Mutational analysis of a nanobody against an Aha1-like domain

The target is an Armatimonadota protein containing an Activator of Hsp90 ATPase homologue 1/2-like C-terminal domain. The site lies where its loops meet neighbouring strands and a helix, and mixes hydrophobic, polar and charged residues.

Target sequence: MPAGKVIEIEREFQAPRELVFRAWTEEKHLMKWLCPKDFEVLFVTIDLRVGGSWRSGMKSPLGVTYVMRGIYIEIAYPQRLVFTHQWEDNTQPGHEPGHETLINVTLADLGERTKMRFKVSGLTTDESRDGQAQGWSEAFGNLEASLLREQELR

Starting nanobody: DVQLVESGGGLVQPGGSLRLSCAASGRTFSSAIMGWFRQAPGKEREFVVAIDSFGGTKDAVSLEGRFTISRDNAKNTVYLQINSLRPEDTAVYYCASASNSGGRVDDSPSAMDYWGQGTLVTVSS

Here is the predicted structure of the unmutated complex.
Amino acid sequence: MPAGKVIEIEREFQAPRELVFRAWTEEKHLMKWLCPKDFEVLFVTIDLRVGGSWRSGMKSPLGVTYVMRGIYIEIAYPQRLVFTHQWEDNTQPGHEPGHETLINVTLADLGERTKMRFKVSGLTTDESRDGQAQGWSEAFGNLEASLLREQELR
Amino acid sequence: DVQLVESGGGLVQPGGSLRLSCAASGRTFSSAIMGWFRQAPGKEREFVVAIDSFGGTKDAVSLEGRFTISRDNAKNTVYLQINSLRPEDTAVYYCASASNSGGRVDDSPSAMDYWGQGTLVTVSS
């Protein structure tokens, strides 16, 4: 794959690595966090195996639906997940429907905390990179909140 | 606090085109829903078009796709491209934003949190 433009985000979560991995790989967890701020997750469908597909939809406050999908490339519980990503729906600058990128998630064990390294490669423009980075950063705020709630209920 | 300042209005011929700009100040532009509304003399303010933070758009069906919104987050600016202008498009055009929404709210004036002062577009007859 061409290297292209890259998103790199590092984030610490106050959760064990195993819980963070499940939040990335279980439909019911993804339903709680996999969208930017103020969006609503509509559905998540996962066939969690190498070569398996995933698909999710979200709706903006304006009522616009966005659908993304991809294929799992590597699944190494609990430390690494690699999968492809593309948009199905019509998009604006910052999205290119049908354009495939590669997402690499790694989780380092910090005891009761986790350091996540998140990387997207193969983006084509600065606007796409910056817009998608903002969306992912907002989603990770939702993930942080979801992980804290999970631990409070346990 | 958010400030919105429209520009680009003026006198145009029927069938012409015009591009309006809305410069936004404030910390949350990139995550805001931005919209354009208009108010013709003697009429209520009406929805024209809106854009979400991800670039998805929704326009008023009655305007037949002649109005296109776009945004440039690096410049904190939203644009309205108006094509095939008609005399009935004469109005004051307002930029608006909604930064705190609890659902779908974007084609009503009451859904917007901040408004610009407006820019006048006059289509000659």
């Amino acid at each position: 794959m061409p290297a292209g433009k890259v998103i790199e985000i590092e984030r610490e979560f106050q959760a064990p690595r195993e819980l963070v991995f499940r939040a990335w790989t279980e439909e019911k967890h993804l339903m709680k966090w996999l969208c930017p701020k103020d969006f609503e997750v509509l559905f998540v469908t996962i066939d969690l195996r190498v070569g398996g597909s995933w698909r999710s939809g979200m709706k903006s406050p304006l009522g616009v639906t966005y659908v993304m999908r991809g294929i799992y490339i590597e699944i190494a519980y609990p430390q690494r997940l690699v999968f492809t990503h593309q948009w199905e729906d019509n998009t604006q600058p910052g999205h290119e429907p049908g354009h495939e990128t590669l997402i690499n998630v790694t989780l380092a064990d910090l005891g009761e905390r986790t350091k996540m390294r998140f990387k997207v490669s193969g983006l084509t423009t600065d606007e796409s990179r910056d817009g998608q980075a903002q969306g992912w950063s907002e989603a990770f705020g939702n993930l942080e909140a979801s992980l804290l709630r999970e631990q409070e209920l346990r | 606090d958010v400030q919105l300042v429209e520009s680009g209005g003026g006198l145009v011929q029927p069938g012409g085109s015009l591009r309006l700009s809305c410069a936004a100040s404030g910390r949350t532009f990139s995550s805001a829903i931005m919209g354009w509304f208009r108010q013709a003399p003697g009429k209520e303010r009406e929805f024209v078009v809106a854009i979400d933070s991800f670039g998805g758009t929704k326009d008023a069906v009655s305007l037949e796709g002649r109005f296109t919104i776009s945004r440039d987050n690096a410049k904190n600016t939203v644009y309205l491209q108006i094509n095939s202008l008609r005399p009935e498009d004469t109005a004051v055009y307002y930029c608006a934003s909604a930064s705190n929404s609890g659902g779908r709210v974007d084609d009503s004036p009451s859904a917007m949190d901040y408004w610009g002062q407006g820019t006048l577009v006059t289509v000659s007859s």

Numbering runs sequentially along each chain, without an antibody scheme. Mutated residues always belong to the nanobody, and their contacts to the target. Initially, the nanobody's CDR2 loop lies against target Pro36, Phe39, Ser60, Leu62 and Tyr66, while CDR1 meets Pro61 and Leu62, and CDR3 meets Gly63. All structures and binding outcomes here are computed rather than measured. Each step is compared with the template, the best design up to that point.

Step 1. Serine is put in place of Thr28, which has no lasting contact, and isoleucine in place of Phe54, which rests against Pro36, Phe39, Met58, Tyr66, Trp87 and His95. Predicted affinity is higher, and this becomes the template. Ile54 retains Pro36, Phe39 and Tyr66, and the backbone of nanobody Thr57 gains a hydrogen bond to Gln92. A smaller side chain may let CDR2 settle better.

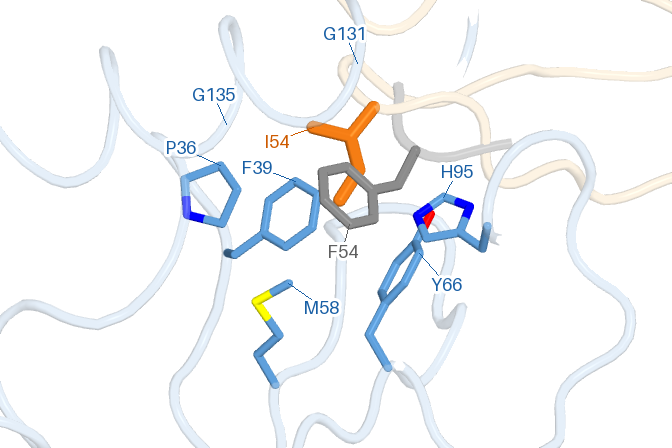
Isoleucine in place of Phe54 near Pro36, Phe39 and Tyr66, with the old side chain gray, the new one orange and target residues blue. Dashes in these pictures mark polar contacts in a single prediction; the discussion ignores those that don't recur across predictions.

Step 2. Lysine goes in place of Ser30, glycine of Ser53, arginine of Gly56 and asparagine of Ser99. The serines only graze the target, while the Gly56 backbone hydrogen-bonds to Tyr66. Predicted affinity is much lower, and no reliable pose emerges. Arginine may crowd Tyr66, though any of the four could be responsible.

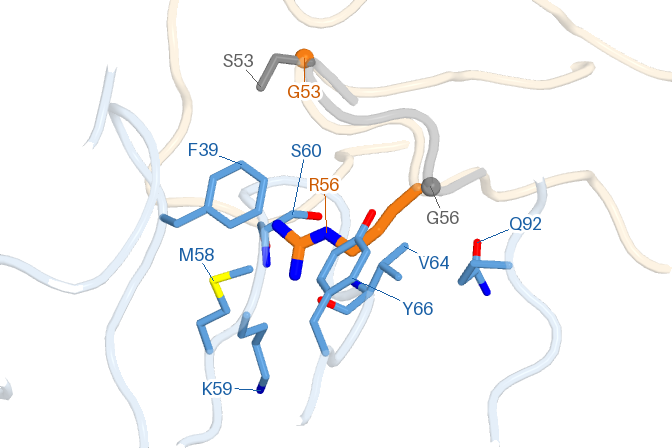
Arginine in place of Gly56 and glycine of Ser53, laid onto the template's pose near Phe39, Val64 and Tyr66.

Step 3. Methionine is tried in place of Gly55, which brushes Tyr66 and Pro93, with glutamate in place of Gly56, the partner of Tyr66. The pair is expected to hurt greatly. The binding mode becomes uncertain, perhaps because the loop needs a glycine to turn.

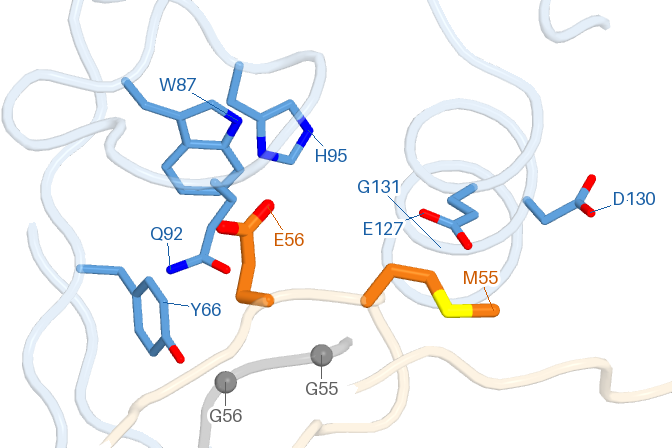
Glutamate in place of Gly56 and methionine of Gly55, near Tyr66, Gln92 and His95.

Step 4. Glycine stands in place of Ile33, which lies against Pro61 and Leu62, and valine in place of Gly56, beside Tyr66. This is predicted to diminish binding sharply, leaving no dependable complex. Both lost hydrophobic packing and a stiffer CDR2 are plausible causes.

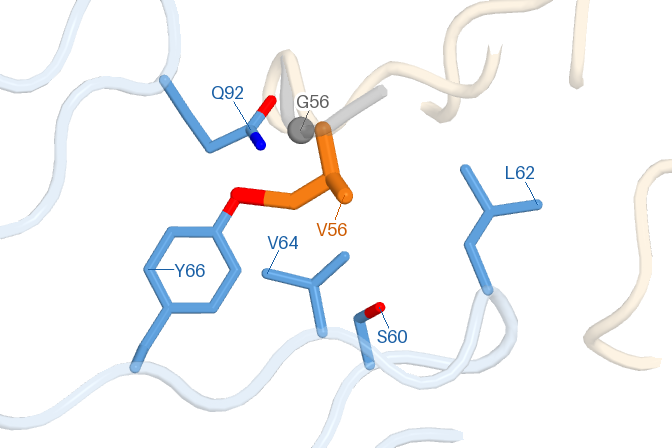
Valine in place of Gly56, near Val64, Tyr66 and Gln92.

Step 5. Aspartate is placed at Gly56, bonded to Tyr66, and asparagine at Gly103, which skims Pro61. The result is computed to be highly unfavorable, with the pose unresolved. Either glycine may allow a backbone shape that other residues resist.

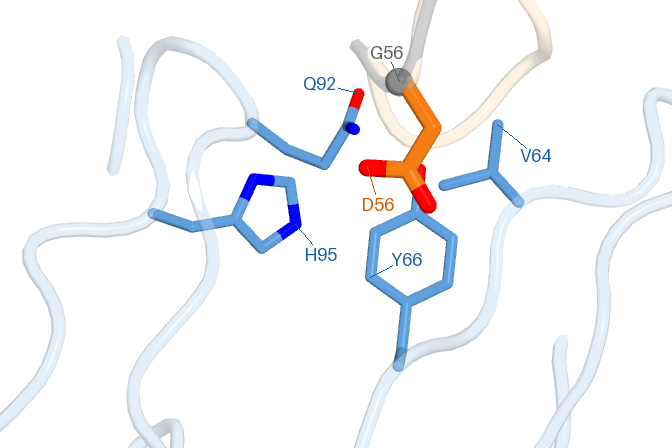
Aspartate in place of Gly56, laid onto the template's pose near Val64, Tyr66 and Gln92.

Step 6. Threonine goes in place of Ser30, lightly touching Gln134 and Glu138, and valine in place of Gly55, at the edge of Tyr66 and Pro93. Predicted affinity is far lower. No credible pose remains, and such faint original contacts do not explain why.

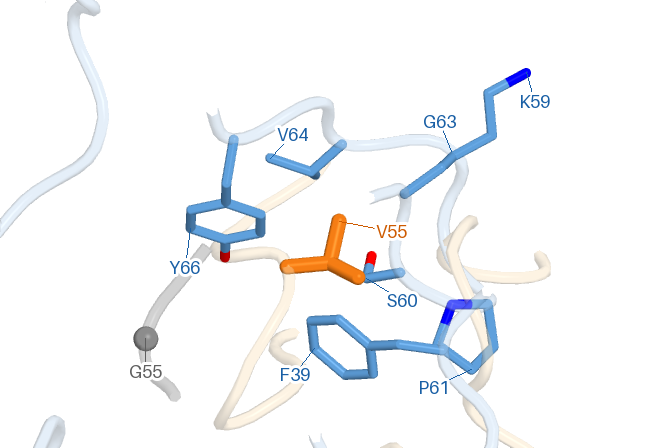
Valine in place of Gly55, laid onto the template's pose, with Phe39, Val64 and Tyr66 drawn.

Step 7. CDR2 receives threonine in place of both Ser53 and Gly55, tyrosine in place of Gly56 and histidine in place of Lys58. Gly56 bonds to Tyr66, while the others make glancing contacts. Together they are expected to hurt severely. The model cannot place the nanobody with confidence, possibly because added bulk distorts the loop.

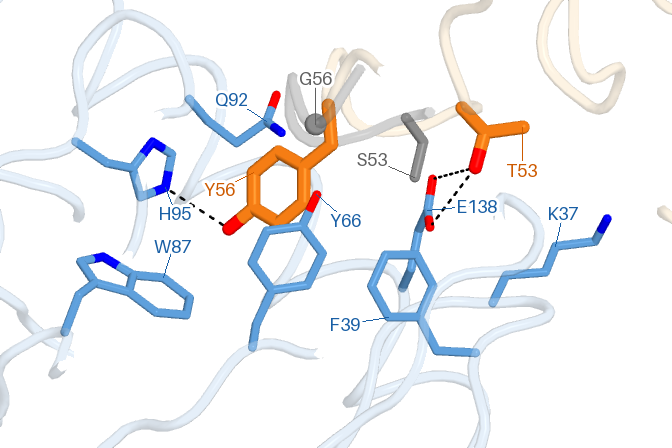
Tyrosine in place of Gly56 and threonine of Ser53, near Phe39, Tyr66 and Glu138.

Step 8. Asparagine is put in place of Ser30, close to Gln134 and Glu138, and proline in place of Ile54, which meets Pro36, Phe39 and Tyr66. Predicted affinity is lower. Asn30 makes no stable contact, Pro54 misses Pro36, and nanobody Thr57 loses its bond to Gln92. Proline may be too short or rigid here.

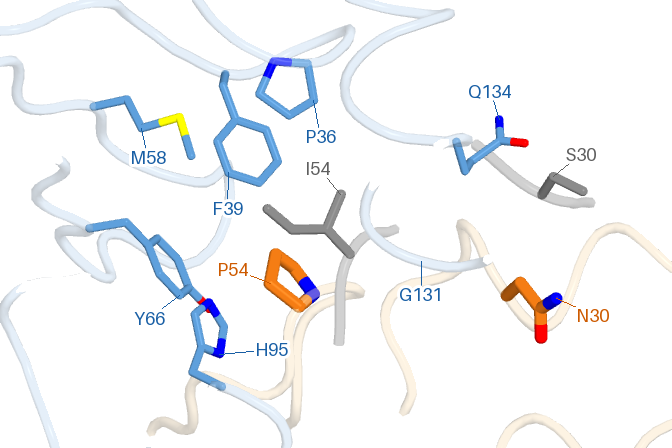
Proline in place of Ile54 and asparagine of Ser30, near Pro36, Phe39 and Gln134.

Step 9. In CDR3, valine goes in place of Ser99, which grazes Lys37 and Asp38, and alanine in place of Ser101, which grazes Asp38. These mutations are predicted to boost binding and join the template. The Val99 backbone hydrogen-bonds to Lys37, and Ala101 nestles against Asp38 and Pro61. Compact nonpolar side chains probably help seat the loop.

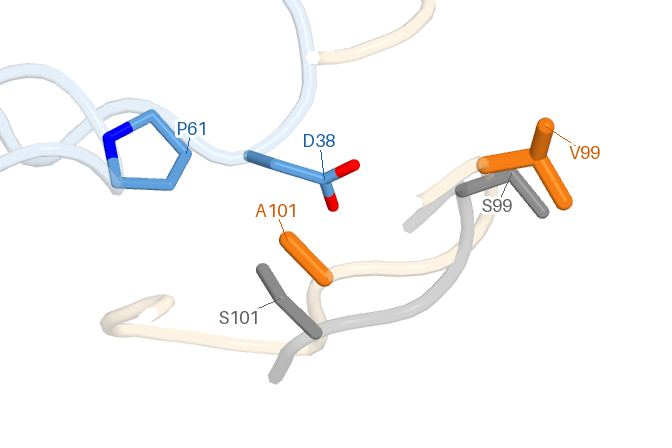
Alanine in place of Ser101 and valine of Ser99, near Asp38 and Pro61.

Step 10. Methionine is tried in place of Ile33, against Pro61 and Leu62, with asparagine in place of Ser53, which skirts Pro36, Phe39 and Glu138. The combination is computed to be strongly unfavorable. Met33 keeps both contacts and Asn53 hydrogen-bonds to Glu138, but nanobody Asp52 stops packing against Tyr66. The new bond may come at the cost of shifting CDR2.

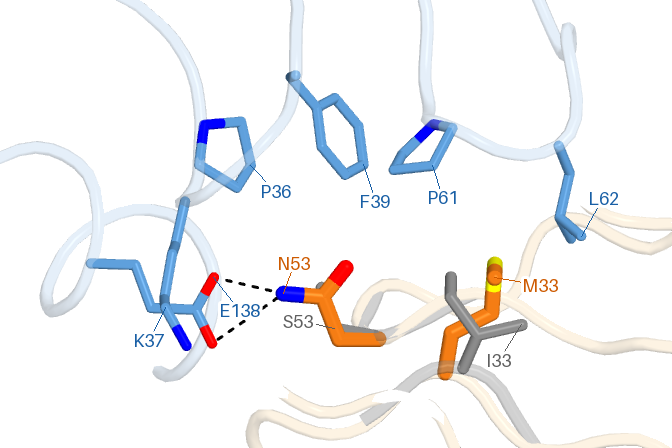
Asparagine in place of Ser53 and methionine of Ile33, near Pro61, Leu62 and Glu138.

Step 11. Aspartate stands in place of Ser30, now against Gln134, and threonine in place of Asp52, which hydrogen-bonds to Ser60 and Tyr66 and also touches Phe39 and Leu62. Predicted affinity is much lower, without a trustworthy pose. Threonine probably cannot bridge the two target hydroxyls, and Asp30 may repel Glu138.

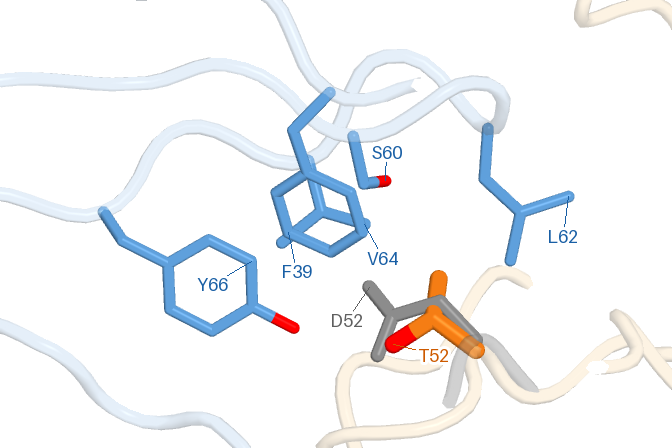
Threonine in place of Asp52, laid onto the template's pose near Ser60, Leu62 and Tyr66.

Step 12. Methionine goes in place of Ala50, glutamate of Ile54, histidine of Val99 and tyrosine of Val105. The originals contact, respectively, Leu62, the patch around Phe39, Lys37 and Pro61, the last through a bond between backbones. The set is predicted to diminish binding greatly, and docking becomes uncertain. Crowding, or a charge on the hydrophobic patch, could account for this.

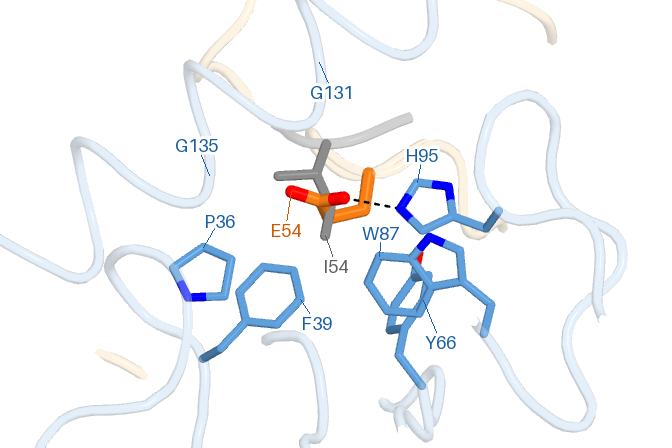
Glutamate in place of Ile54, near Pro36, Phe39 and Tyr66.

Step 13. Glutamine is put in place of Ser30, against Gln134, and glutamate in place of Asp52, bonded to Ser60 and Tyr66. This is expected to hurt. Glu52 preserves both bonds but no longer packs against Ser60, and Gln30 only brushes the helix. The longer acid may fit less snugly.

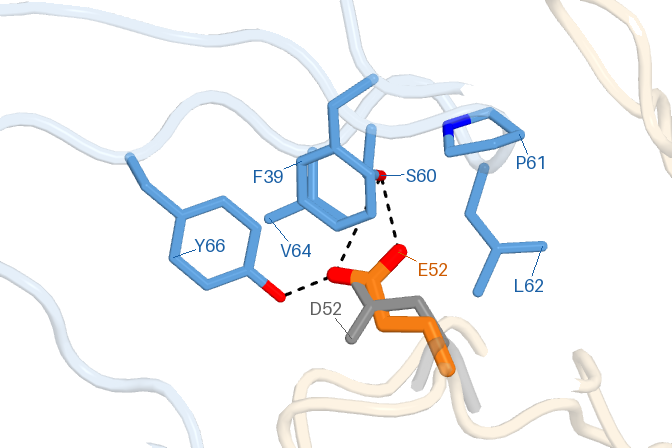
Glutamate in place of Asp52, near Ser60, Leu62 and Tyr66.

Step 14. Valine goes in place of Arg104, which lies on Leu62 and Gly63, and leucine in place of Ala98, Ser108 and Pro109, none in lasting contact. The change is computed to be favorable and is carried forward. Val104 meets Lys59, and Leu108 covers Leu62, while Leu98 and Leu109 stay clear. Elsewhere in the nanobody, Lys58 packs against Leu62, Asn100 bonds to Lys37 and the Ala101 backbone to Asp38. Hydrophobic cover and the removal of a positive charge near Lys59 may both contribute.

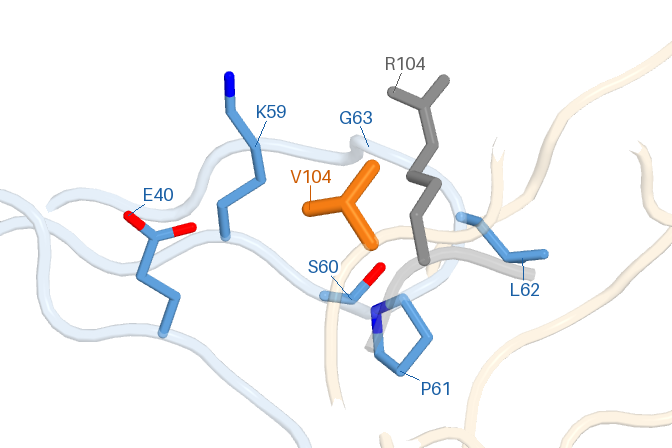
Valine in place of Arg104, near Lys59, Leu62 and Gly63.

Step 15. Glutamine is tried in place of Ser30, isoleucine of Gly56, methionine of Thr57 and glutamate of Asn100. Ser30 touches Gln134, Thr57 makes faint contacts, and Gly56 and Asn100 bond to Tyr66 and Lys37, respectively. Predicted affinity is far lower. Yet Ile56 keeps the backbone bond and adds packing, the Met57 backbone bonds to Gln92, and Glu100 forms a salt bridge with Lys37. Repulsion between Glu100 and Asp38, or loop strain, may outweigh these gains.

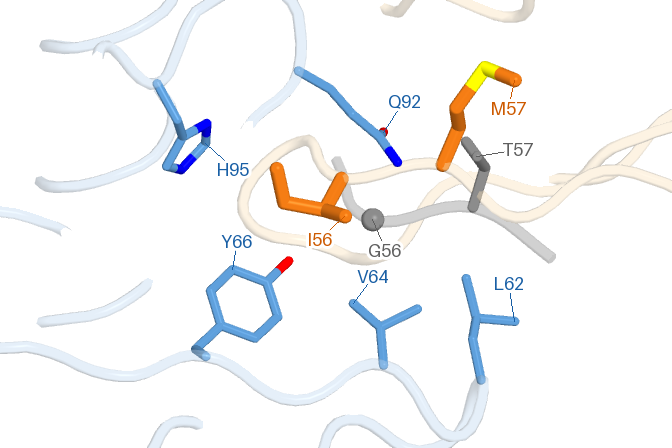
Isoleucine in place of Gly56 and methionine of Thr57, near Val64, Tyr66 and Gln92.

Step 16. Glutamine stands in place of Ile54, on Pro36, Phe39 and Tyr66, and phenylalanine in place of Gly55, which skims Tyr66, Gln92 and Pro93. The pair is expected to help and enters the template. Gln54 keeps the same partners and Phe55 lies against Pro93, although nanobody Asp52 loses Phe39. Aromatic rings pack well on proline, which may explain the gain.

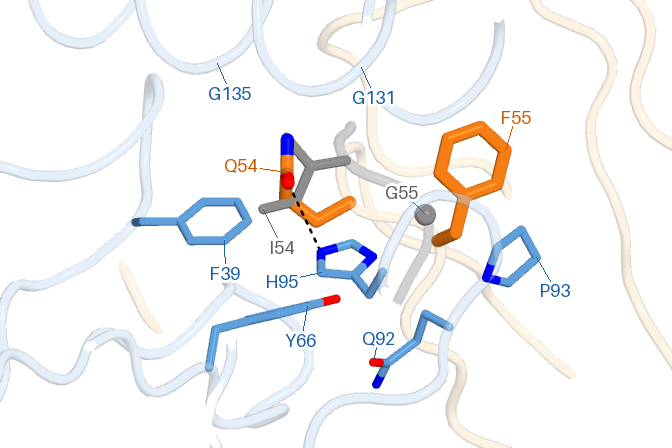
Glutamine in place of Ile54 and phenylalanine of Gly55, near Phe39, Tyr66 and Pro93.

Step 17. Histidine goes in place of Thr57, which brushes Leu62 and Val64, and leucine in place of Val104, against Lys59. Predicted affinity is lower. His57 adds no contact and Leu104 only skims Lys59 through Gly63, though nanobody Gln54 gains a bond to the Gly131 backbone. Leucine's shape may suit this surface less well.

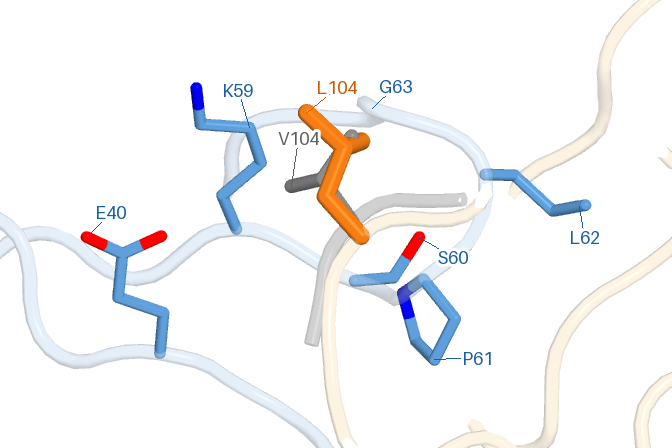
Leucine in place of Val104, near Lys59, Pro61 and Leu62.

The best design is that of step 16, which builds on steps 1, 9 and 14. Its modelled interface is confident, and its predicted affinity is far higher than at the start.

Final nanobody: DVQLVESGGGLVQPGGSLRLSCAASGRSFSSAIMGWFRQAPGKEREFVVAIDSQFGTKDAVSLEGRFTISRDNAKNTVYLQINSLRPEDTAVYYCASLVNAGGVVDDLLSAMDYWGQGTLVTVSS

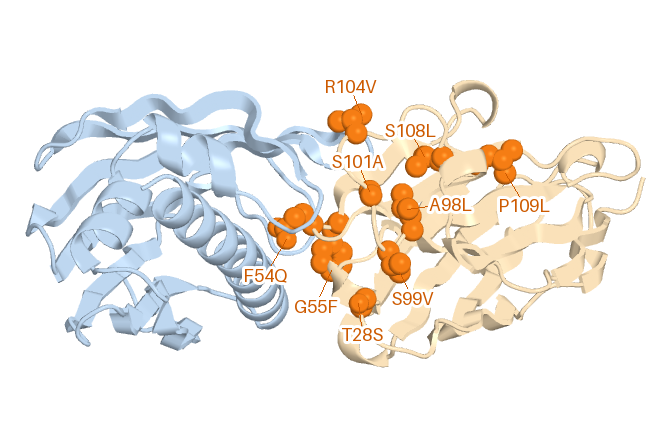
The final complex, with the target pale blue, the nanobody pale orange and side chains differing from the start as orange spheres.

Since no mutation was tested alone, individual roles remain inferences. In CDR2, the predictions favor Asp52 bridging target Ser60 and Tyr66, Gly56 bonding to Tyr66, an uncharged, medium-sized side chain at 54 against Pro36 and Phe39, and phenylalanine at 55 on Pro93. They favor nonpolar cover of target Pro61 and Leu62 by Ile33, Ala50 and Leu108. In CDR3, they favor compact, neutral residues: Val99, Asn100 and Ala101 along target Lys37 and Asp38, Val104 against Lys59, and Val105 bonding to the Pro61 backbone. They argue against replacing nanobody Ser30, Ile33, Asp52, Ser53 or, most consistently, Gly56, and against placing an acid beside target Asp38 or the hydrophobic patch around Phe39.